# Mutating a minibinder against a Flavobacterium helix-turn-helix protein

The target was a helix-turn-helix domain-containing protein from Flavobacterium.

Target sequence: MSIDEAKENKIVEKLLALESKHEYLNADFTLPYVAKKIKTNTTYLSYVVNKRFGKSFGEYSNELKINYVINEMITNHMYRKYSTQAIAESVGFKNAVSFAKSFRKRTGVSPAQFANNI

Starting binder sequence: MTREEYIKERVEQVRKQAEERGQRPLTDEELEIFVLLTAGGALESPPKFSPEEREEVKKRFRELLKKRLA

Structure prediction before any mutation:
Amino acid sequence: MSIDEAKENKIVEKLLALESKHEYLNADFTLPYVAKKIKTNTTYLSYVVNKRFGKSFGEYSNELKINYVINEMITNHMYRKYSTQAIAESVGFKNAVSFAKSFRKRTGVSPAQFANNI
Amino acid sequence: MTREEYIKERVEQVRKQAEERGQRPLTDEELEIFVLLTAGGALESPPKFSPEEREEVKKRFRELLKKRLA
């Protein structure tokens, strides 16, 4: 393992720790905020996320949020009863429209369609 | 980890979580599709999935929903 790989692995490890604490559900989970929290800079964090996950930080963040919603809908029947607006807010999207677009991009259906048919 | 190992592990995680929360038993088909829908997020060491593979998973999901409506 190279020194560069060891540095990247430390960043990934810190990101996974934030993931395990569900910190991505906060609207403040942004590139500057996370870079500061894990004690790196925005350029390096963006680089590691792109290299290791093939994504921008925004794409990475949105996917975490959407995957959380999918898992909750699948495993928690009460979660399926929440409105699209309530879900969007609970996972840190600014508005229900952008949440629904990201959700449809990932699953092929609206959040309501998913919730009603599973 | 291989794609197959990833899928197997995530299926068991989802099954257990659903059971603990009192959700109806999920079929193997449902579990595989749901795991594939969430695959490649920034979770620990996930396998890579191409855009084409993701479109196929969405197609399988739409077919699953059609079966339920029939």

All structures and binding effects described here were computed, not measured.

## 1. Arg68Lys

Arg68, in the binder's third helix, hydrogen-bonded to the backbone of target Asn117 and Ile118. Replacing it with lysine left predicted affinity about the same, and the starting design was kept.

Lys68 only grazed Asn117, which binder Leu69 now contacted, and binder Leu37 and Ala39 lost their backbone hydrogen bonds to target Arg106. The lost bonds appeared to be either dispensable or offset by the new packing.

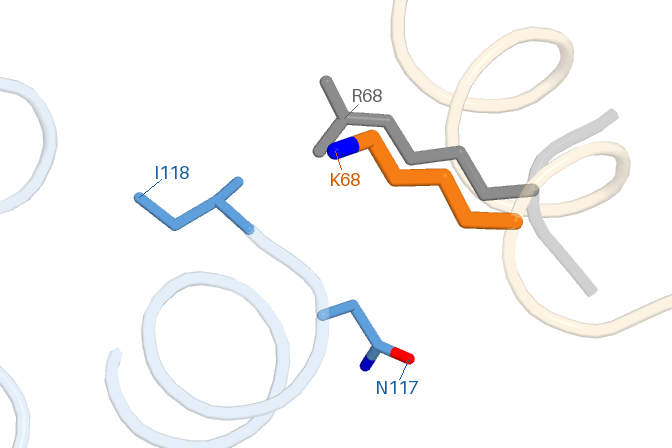
Arg68Lys beside target Asn117 and Ile118, with the old side chain in gray, the new one in orange and target residues in blue. Throughout, dashed lines are the polar contacts of just the one model drawn; the discussion ignores those that don't recur across predictions.

## 2. Ala39Ile/Lys58Glu

Binder Ala39, in a loop, made a backbone hydrogen bond to target Arg106. Lys58, in helix 3, bonded to the backbone of target Lys105 and lay along Arg106, Thr107 and Gly108. The double mutation was predicted to destabilize the complex and was dropped.

Neither new residue held a steady contact, and binder Phe61 shifted from target Val109 and Ile118 toward Thr107. Glutamate cannot donate lysine's hydrogen bond, a plausible cost, although the two mutations were not separated.

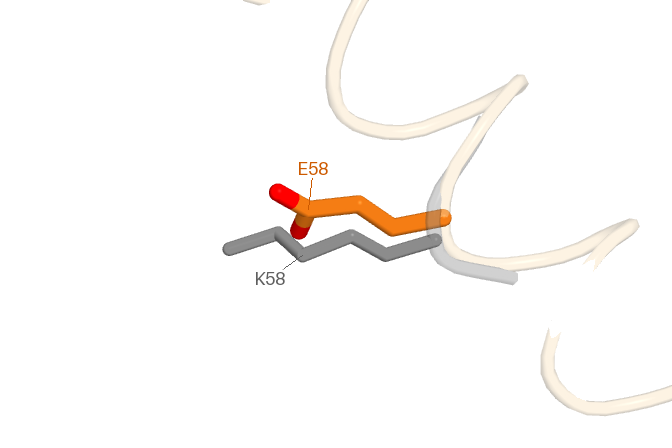
Lys58Glu, with the old binder laid onto the new pose and no target residue near enough to be drawn.

## 3. Thr38Trp

Thr38, in binder helix 2, sat against target Asn67 and Ile70, and its backbone bonded to Asn67 and Arg106. Predicted affinity decreased with tryptophan, so threonine stayed.

Trp38 added a hydrogen bond to the backbone of Asn67 but lost Ile70 and Arg106, and neighboring binder Ala39 also let go of Arg106. The indole was probably too bulky to sit as threonine had.

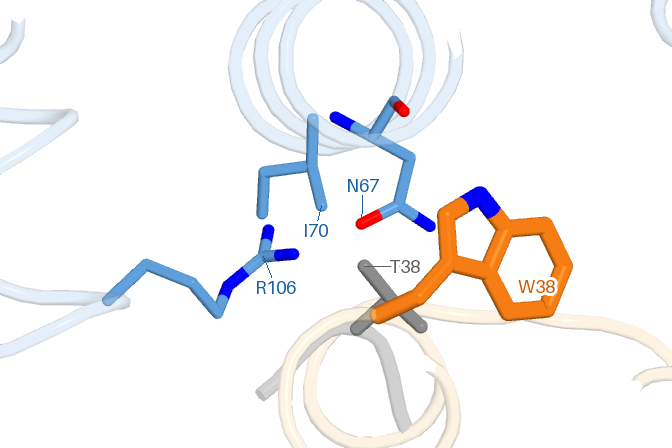
Thr38Trp with target Asn67, Ile70 and Arg106.

## 4. Leu37His

The backbone of Leu37, also in binder helix 2, hydrogen-bonded to target Arg106. Histidine here was predicted to destabilize the complex severely and was discarded.

The binder could not be placed reliably, so no new contacts could be assigned. One possibility is that leucine's hydrophobic side chain helped seat the helix in a way that a polar ring could not.

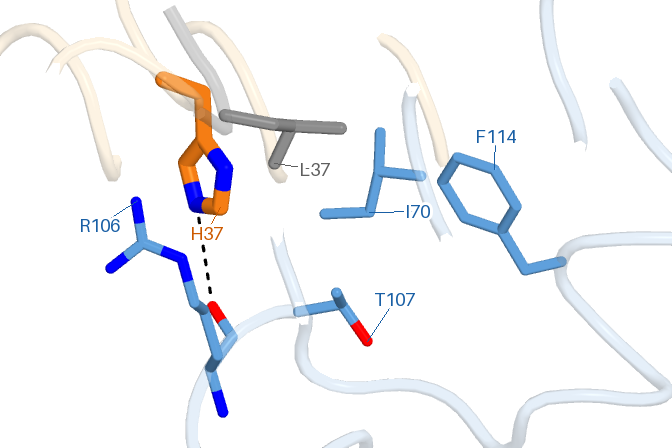
Leu37His with target Ile70, Arg106, Thr107 and Phe114.

## 5. Ala39Glu

This variant changed only binder Ala39, the loop residue whose backbone bonded to target Arg106. Predicted affinity fell, and the mutation was not kept.

Glu39 made no lasting contact, forming no salt bridge despite the nearby arginine. The backbone bond had also vanished in variant 1 without a penalty, so its loss alone was an incomplete explanation.

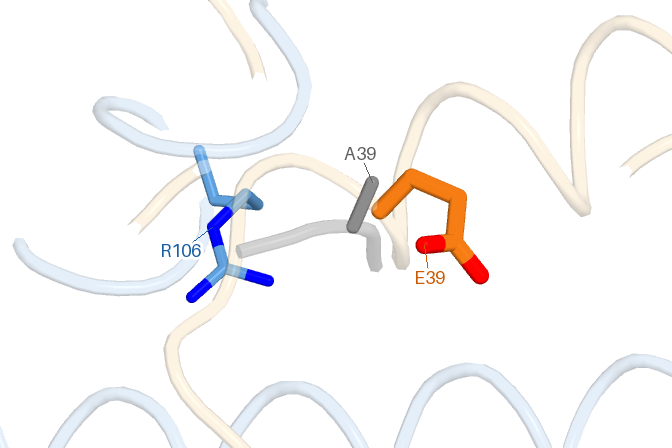
Ala39Glu with target Arg106.

## 6. Glu44Lys

Glu44, in the same binder loop, rested against target Leu16. Reversing its charge made no appreciable difference to predicted affinity, and the starting sequence remained the best design so far.

Lys44 had no consistent partner on the target. Neither the Leu16 contact nor the sign of the charge seemed to matter much here.

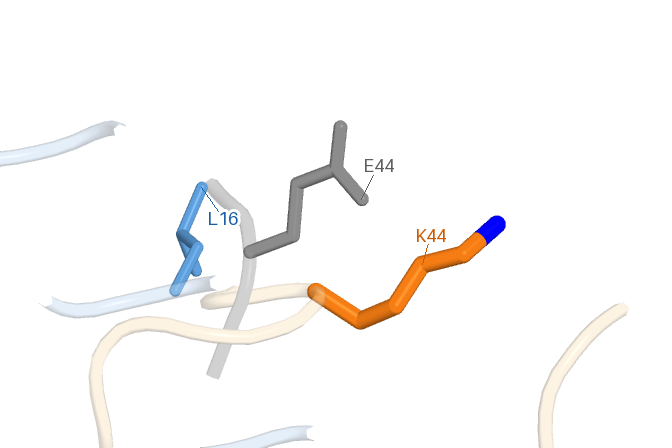
Glu44Lys with target Leu16.

## 7. Ala18Glu

Ala18, in binder helix 1, lay against target Thr75. Glutamate brought a large decrease in predicted affinity and was rejected.

No dependable model of the complex emerged, leaving the cause uncertain. A longer, charged side chain may have been hard to accommodate where a methyl group had faced the target.

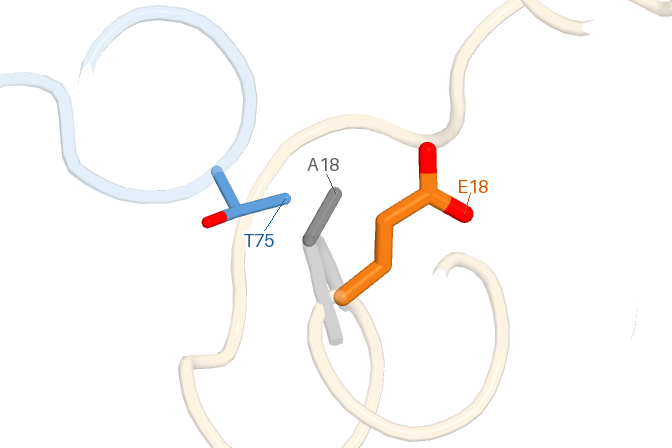
Ala18Glu with target Thr75.

## 8. Leu26Ser/Arg54Lys

Leu26, in the binder loop after helix 1, just brushed target Ile74, while Arg54 in helix 3 sat near the like charge of target Arg106. Together the mutations were predicted to destabilize the complex, and neither was retained.

Neither Ser26 nor Lys54 engaged the target steadily. As in variant 1, binder Leu69 reached target Asn117, and binder Leu37 and Ala39 lost their bonds to Arg106. Removing hydrophobic bulk at position 26 may have hurt, but its effect was not isolated.

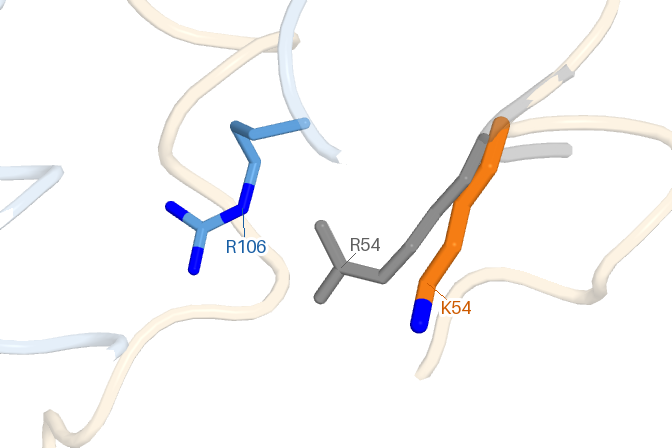
Arg54Lys with target Arg106.

## 9. Arg54His/Arg68Asp

Two arginines in binder helix 3 were replaced: Arg54, close to target Arg106, and Arg68, bonded to the backbone of target Asn117 and Ile118. The predicted stability of the complex was essentially unchanged, and the pair was not carried forward.

His54 leaned on Arg106 and hydrogen-bonded to its backbone, whereas Asp68 scarcely reached Asn117. Relief of charge repulsion may have balanced the lost bonds, or both positions may have contributed little.

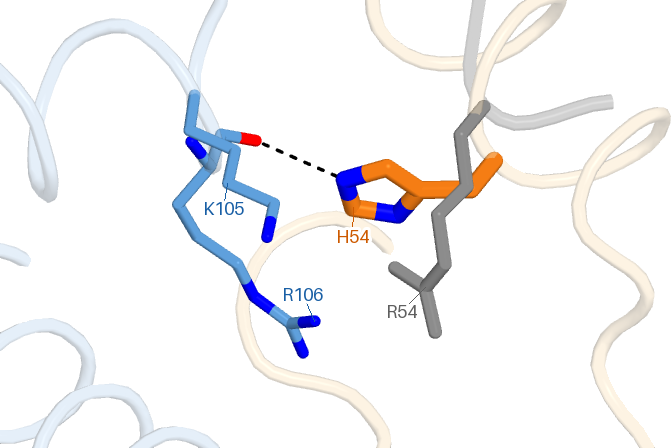
Arg54His with target Lys105 and Arg106.

## 10. Leu65Asp

Leu65, in binder helix 3, packed against target Asn117. With aspartate in its place, predicted affinity decreased, so leucine was retained.

Asp65 still touched Asn117 and even added a hydrogen bond to it. That bond probably could not repay the cost of drawing a carboxylate partly out of water, and aspartate also favors helices less than leucine does.

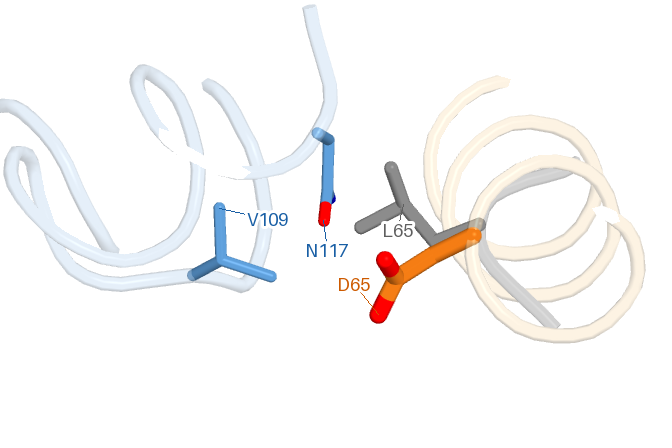
Leu65Asp with target Val109 and Asn117.

## 11. Gln23Val/Ala42Gly

Both positions lay in binder loops, where Gln23 hydrogen-bonded to target Arg80 and Ala42 touched target Phe53. The pair was predicted to stabilize the complex, and this variant became the best design so far.

Val23 settled against target Thr75 and His77, and the Gly42 backbone bonded to target Lys55 and Glu63. Binder Leu26, Leu65 and Leu69 gained packing with target Ile74, Val109 and Asn117, respectively, while binder Ala18 eased away from Thr75. Valine may have offered a compact nonpolar surface, and glycine may have let its loop turn toward polar partners, but neither could be credited alone.

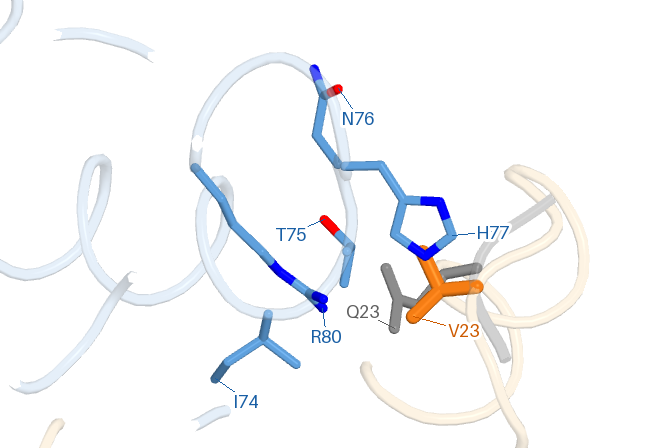
Gln23Val with target Ile74, Thr75, Asn76, His77 and Arg80.

## 12. Ala39Glu

Ala39Glu was tried again on the design carrying Gln23Val/Ala42Gly, where binder Ala39 still bonded through its backbone to target Arg106. Predicted affinity decreased, and alanine stayed.

This time the bond survived, but binder Gly42 lost its bonds to target Lys55 and Glu63, and binder Leu26 left target Ile74. Binder Leu43 and Glu44 gained contacts with target Val12 and Leu16, respectively. With a penalty in both backgrounds, glutamate more likely disturbed the loop as a whole than any single bond.

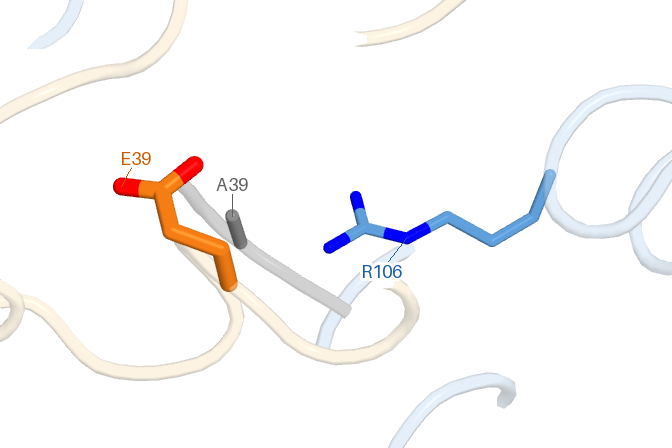
Ala39Glu beside target Arg106.

## 13. Leu26Tyr

In the best design so far, binder loop residue Leu26 rested on target Ile74. Tyrosine increased predicted affinity and was carried forward with Gln23Val/Ala42Gly.

Tyr26 preserved that packing and added hydrogen bonds to the Ile74 backbone and to target Arg80. The backbone of binder Gly22 gained a bond to target His77, while binder Gln17 lost one to target Asn71. Tyrosine apparently suited this mixed surface, with a ring for the nonpolar side chain and a hydroxyl for the polar groups beside it.

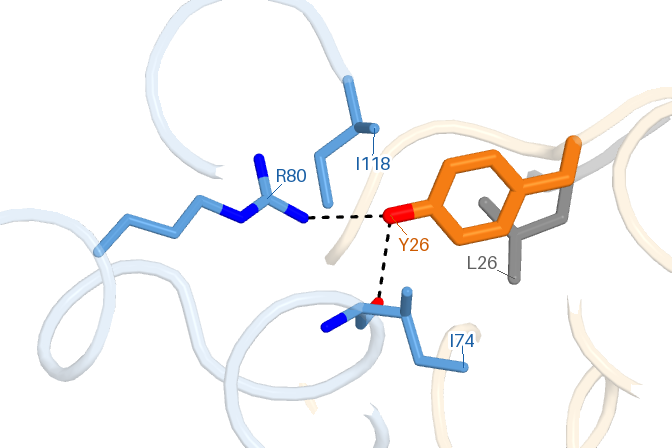
Leu26Tyr with target Ile74, Arg80 and Ile118.

## 14. Ala18Arg/Phe61Ile

Binder Ala18 now only skimmed target Thr75, while Phe61 in helix 3 covered target Val109, Phe114 and Ile118. Predicted affinity dropped sharply, and both mutations were discarded.

Ile61 no longer reached Ile118. Arg18 bonded to the backbone of target Ile74, and other contacts appeared, but the salt bridge from binder Arg21 to target Glu72 was lost. Binder Gly22 and Val23 also parted from target His77 and Thr75, respectively. Crowding around helix 1, poorer coverage of the hydrophobic patch, or both could have been responsible.

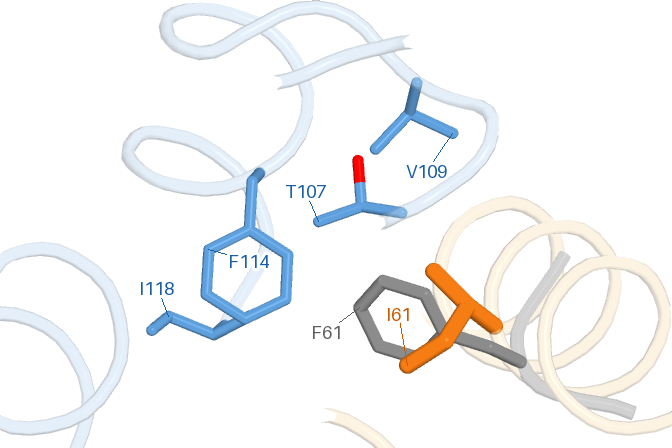
Phe61Ile with target Thr107, Val109, Phe114 and Ile118.

## 15. Gln17Ser/Thr38Phe

Gln17, in binder helix 1, touched target Thr75. Binder Thr38 contacted target Asn67 and Ile70, with backbone bonds to Asn67 and Arg106. This variant was predicted to destabilize the complex and was set aside.

Ser17 and Phe38 kept all of those interactions, so the contacts did not explain the result. It was consistent with variant 3 in disfavoring an aromatic residue at position 38, though serine may have contributed.

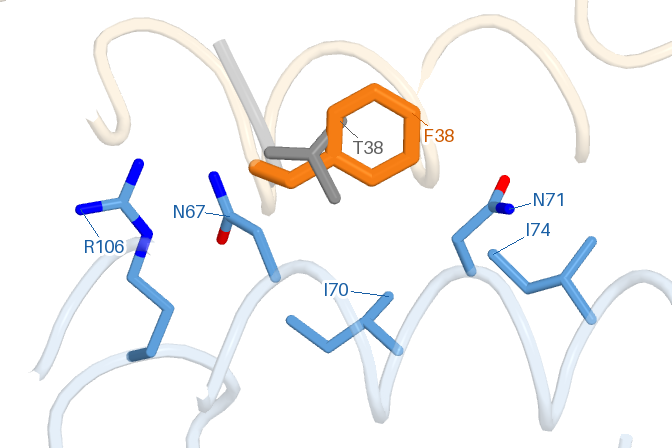
Thr38Phe with target Asn67, Ile70, Asn71, Ile74 and Arg106.

## 16. Phe34Tyr/Lys58Arg

Phe34, in binder helix 2, nestled against target Ile74, Phe114 and Ile118. Binder Lys58 bonded to the backbone of target Lys105 and touched Thr107 and Gly108. Predicted affinity held roughly level, and the best design so far was unchanged.

Tyr34 lost Phe114, while Arg58 kept the Lys105 bond and lay along Arg106 and Thr107. Among other shifts, binder Arg10 and Leu43 gained hydrogen bonds to target Asn71 and Glu19, respectively, and binder Gly42 lost its bond to target Glu63. Conserving the aromatic ring and the positive charge probably made the pair tolerable.

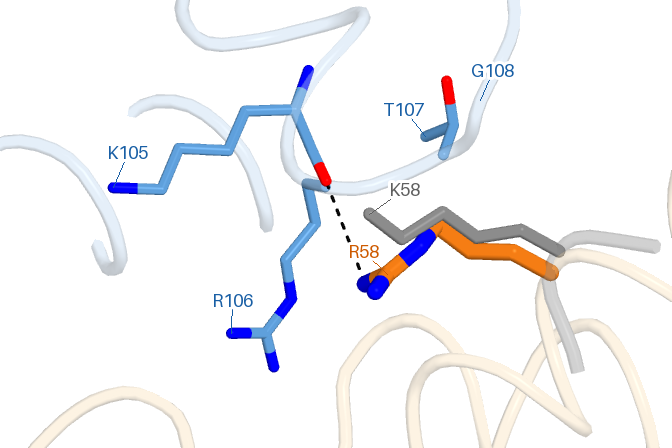
Lys58Arg with target Lys105, Arg106, Thr107 and Gly108.

## Final design and interface preferences

The best design overall was variant 13, carrying Gln23Val/Leu26Tyr/Ala42Gly. Its predicted affinity was far higher than that of the starting binder, and its interface was modelled with confidence.

Final binder sequence: MTREEYIKERVEQVRKQAEERGVRPYTDEELEIFVLLTAGGGLESPPKFSPEEREEVKKRFRELLKKRLA

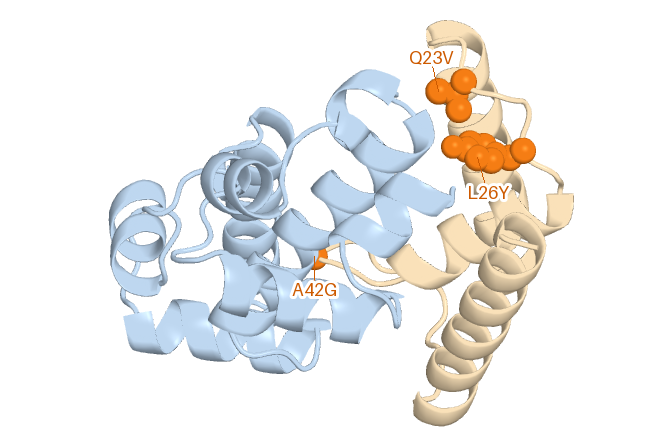
The whole final complex, with the target in pale blue, the binder in pale orange and side chains that differ from the start as orange spheres.

The predictions favored a binder that covered the target's hydrophobic Ile74, Val109, Phe114 and Ile118 with aromatic residues at positions 34 and 61, supported by leucines at 37 and 65. The clearest single gain came from tyrosine at binder position 26, which combined packing with hydrogen bonds. Valine at 23 and glycine at 42 were favored as a pair. In the final model, binder Arg21 also formed a salt bridge with target Glu72, and binder Leu43 lay among target Leu15, Leu16, Phe53 and Tyr60, though neither position was mutated.

Elsewhere on the binder, the predictions favored small residues at 18, 38 and 39, and probably a positively charged hydrogen-bond donor at 58. Positions 44 and 68 appeared tolerant. The substitutions to avoid were histidine at 37, acidic residues at 18, 39 or 65, and large aromatics at 38. An extra hydrogen bond did not raise predicted affinity when the side chain supplying it seemed otherwise ill suited to its site.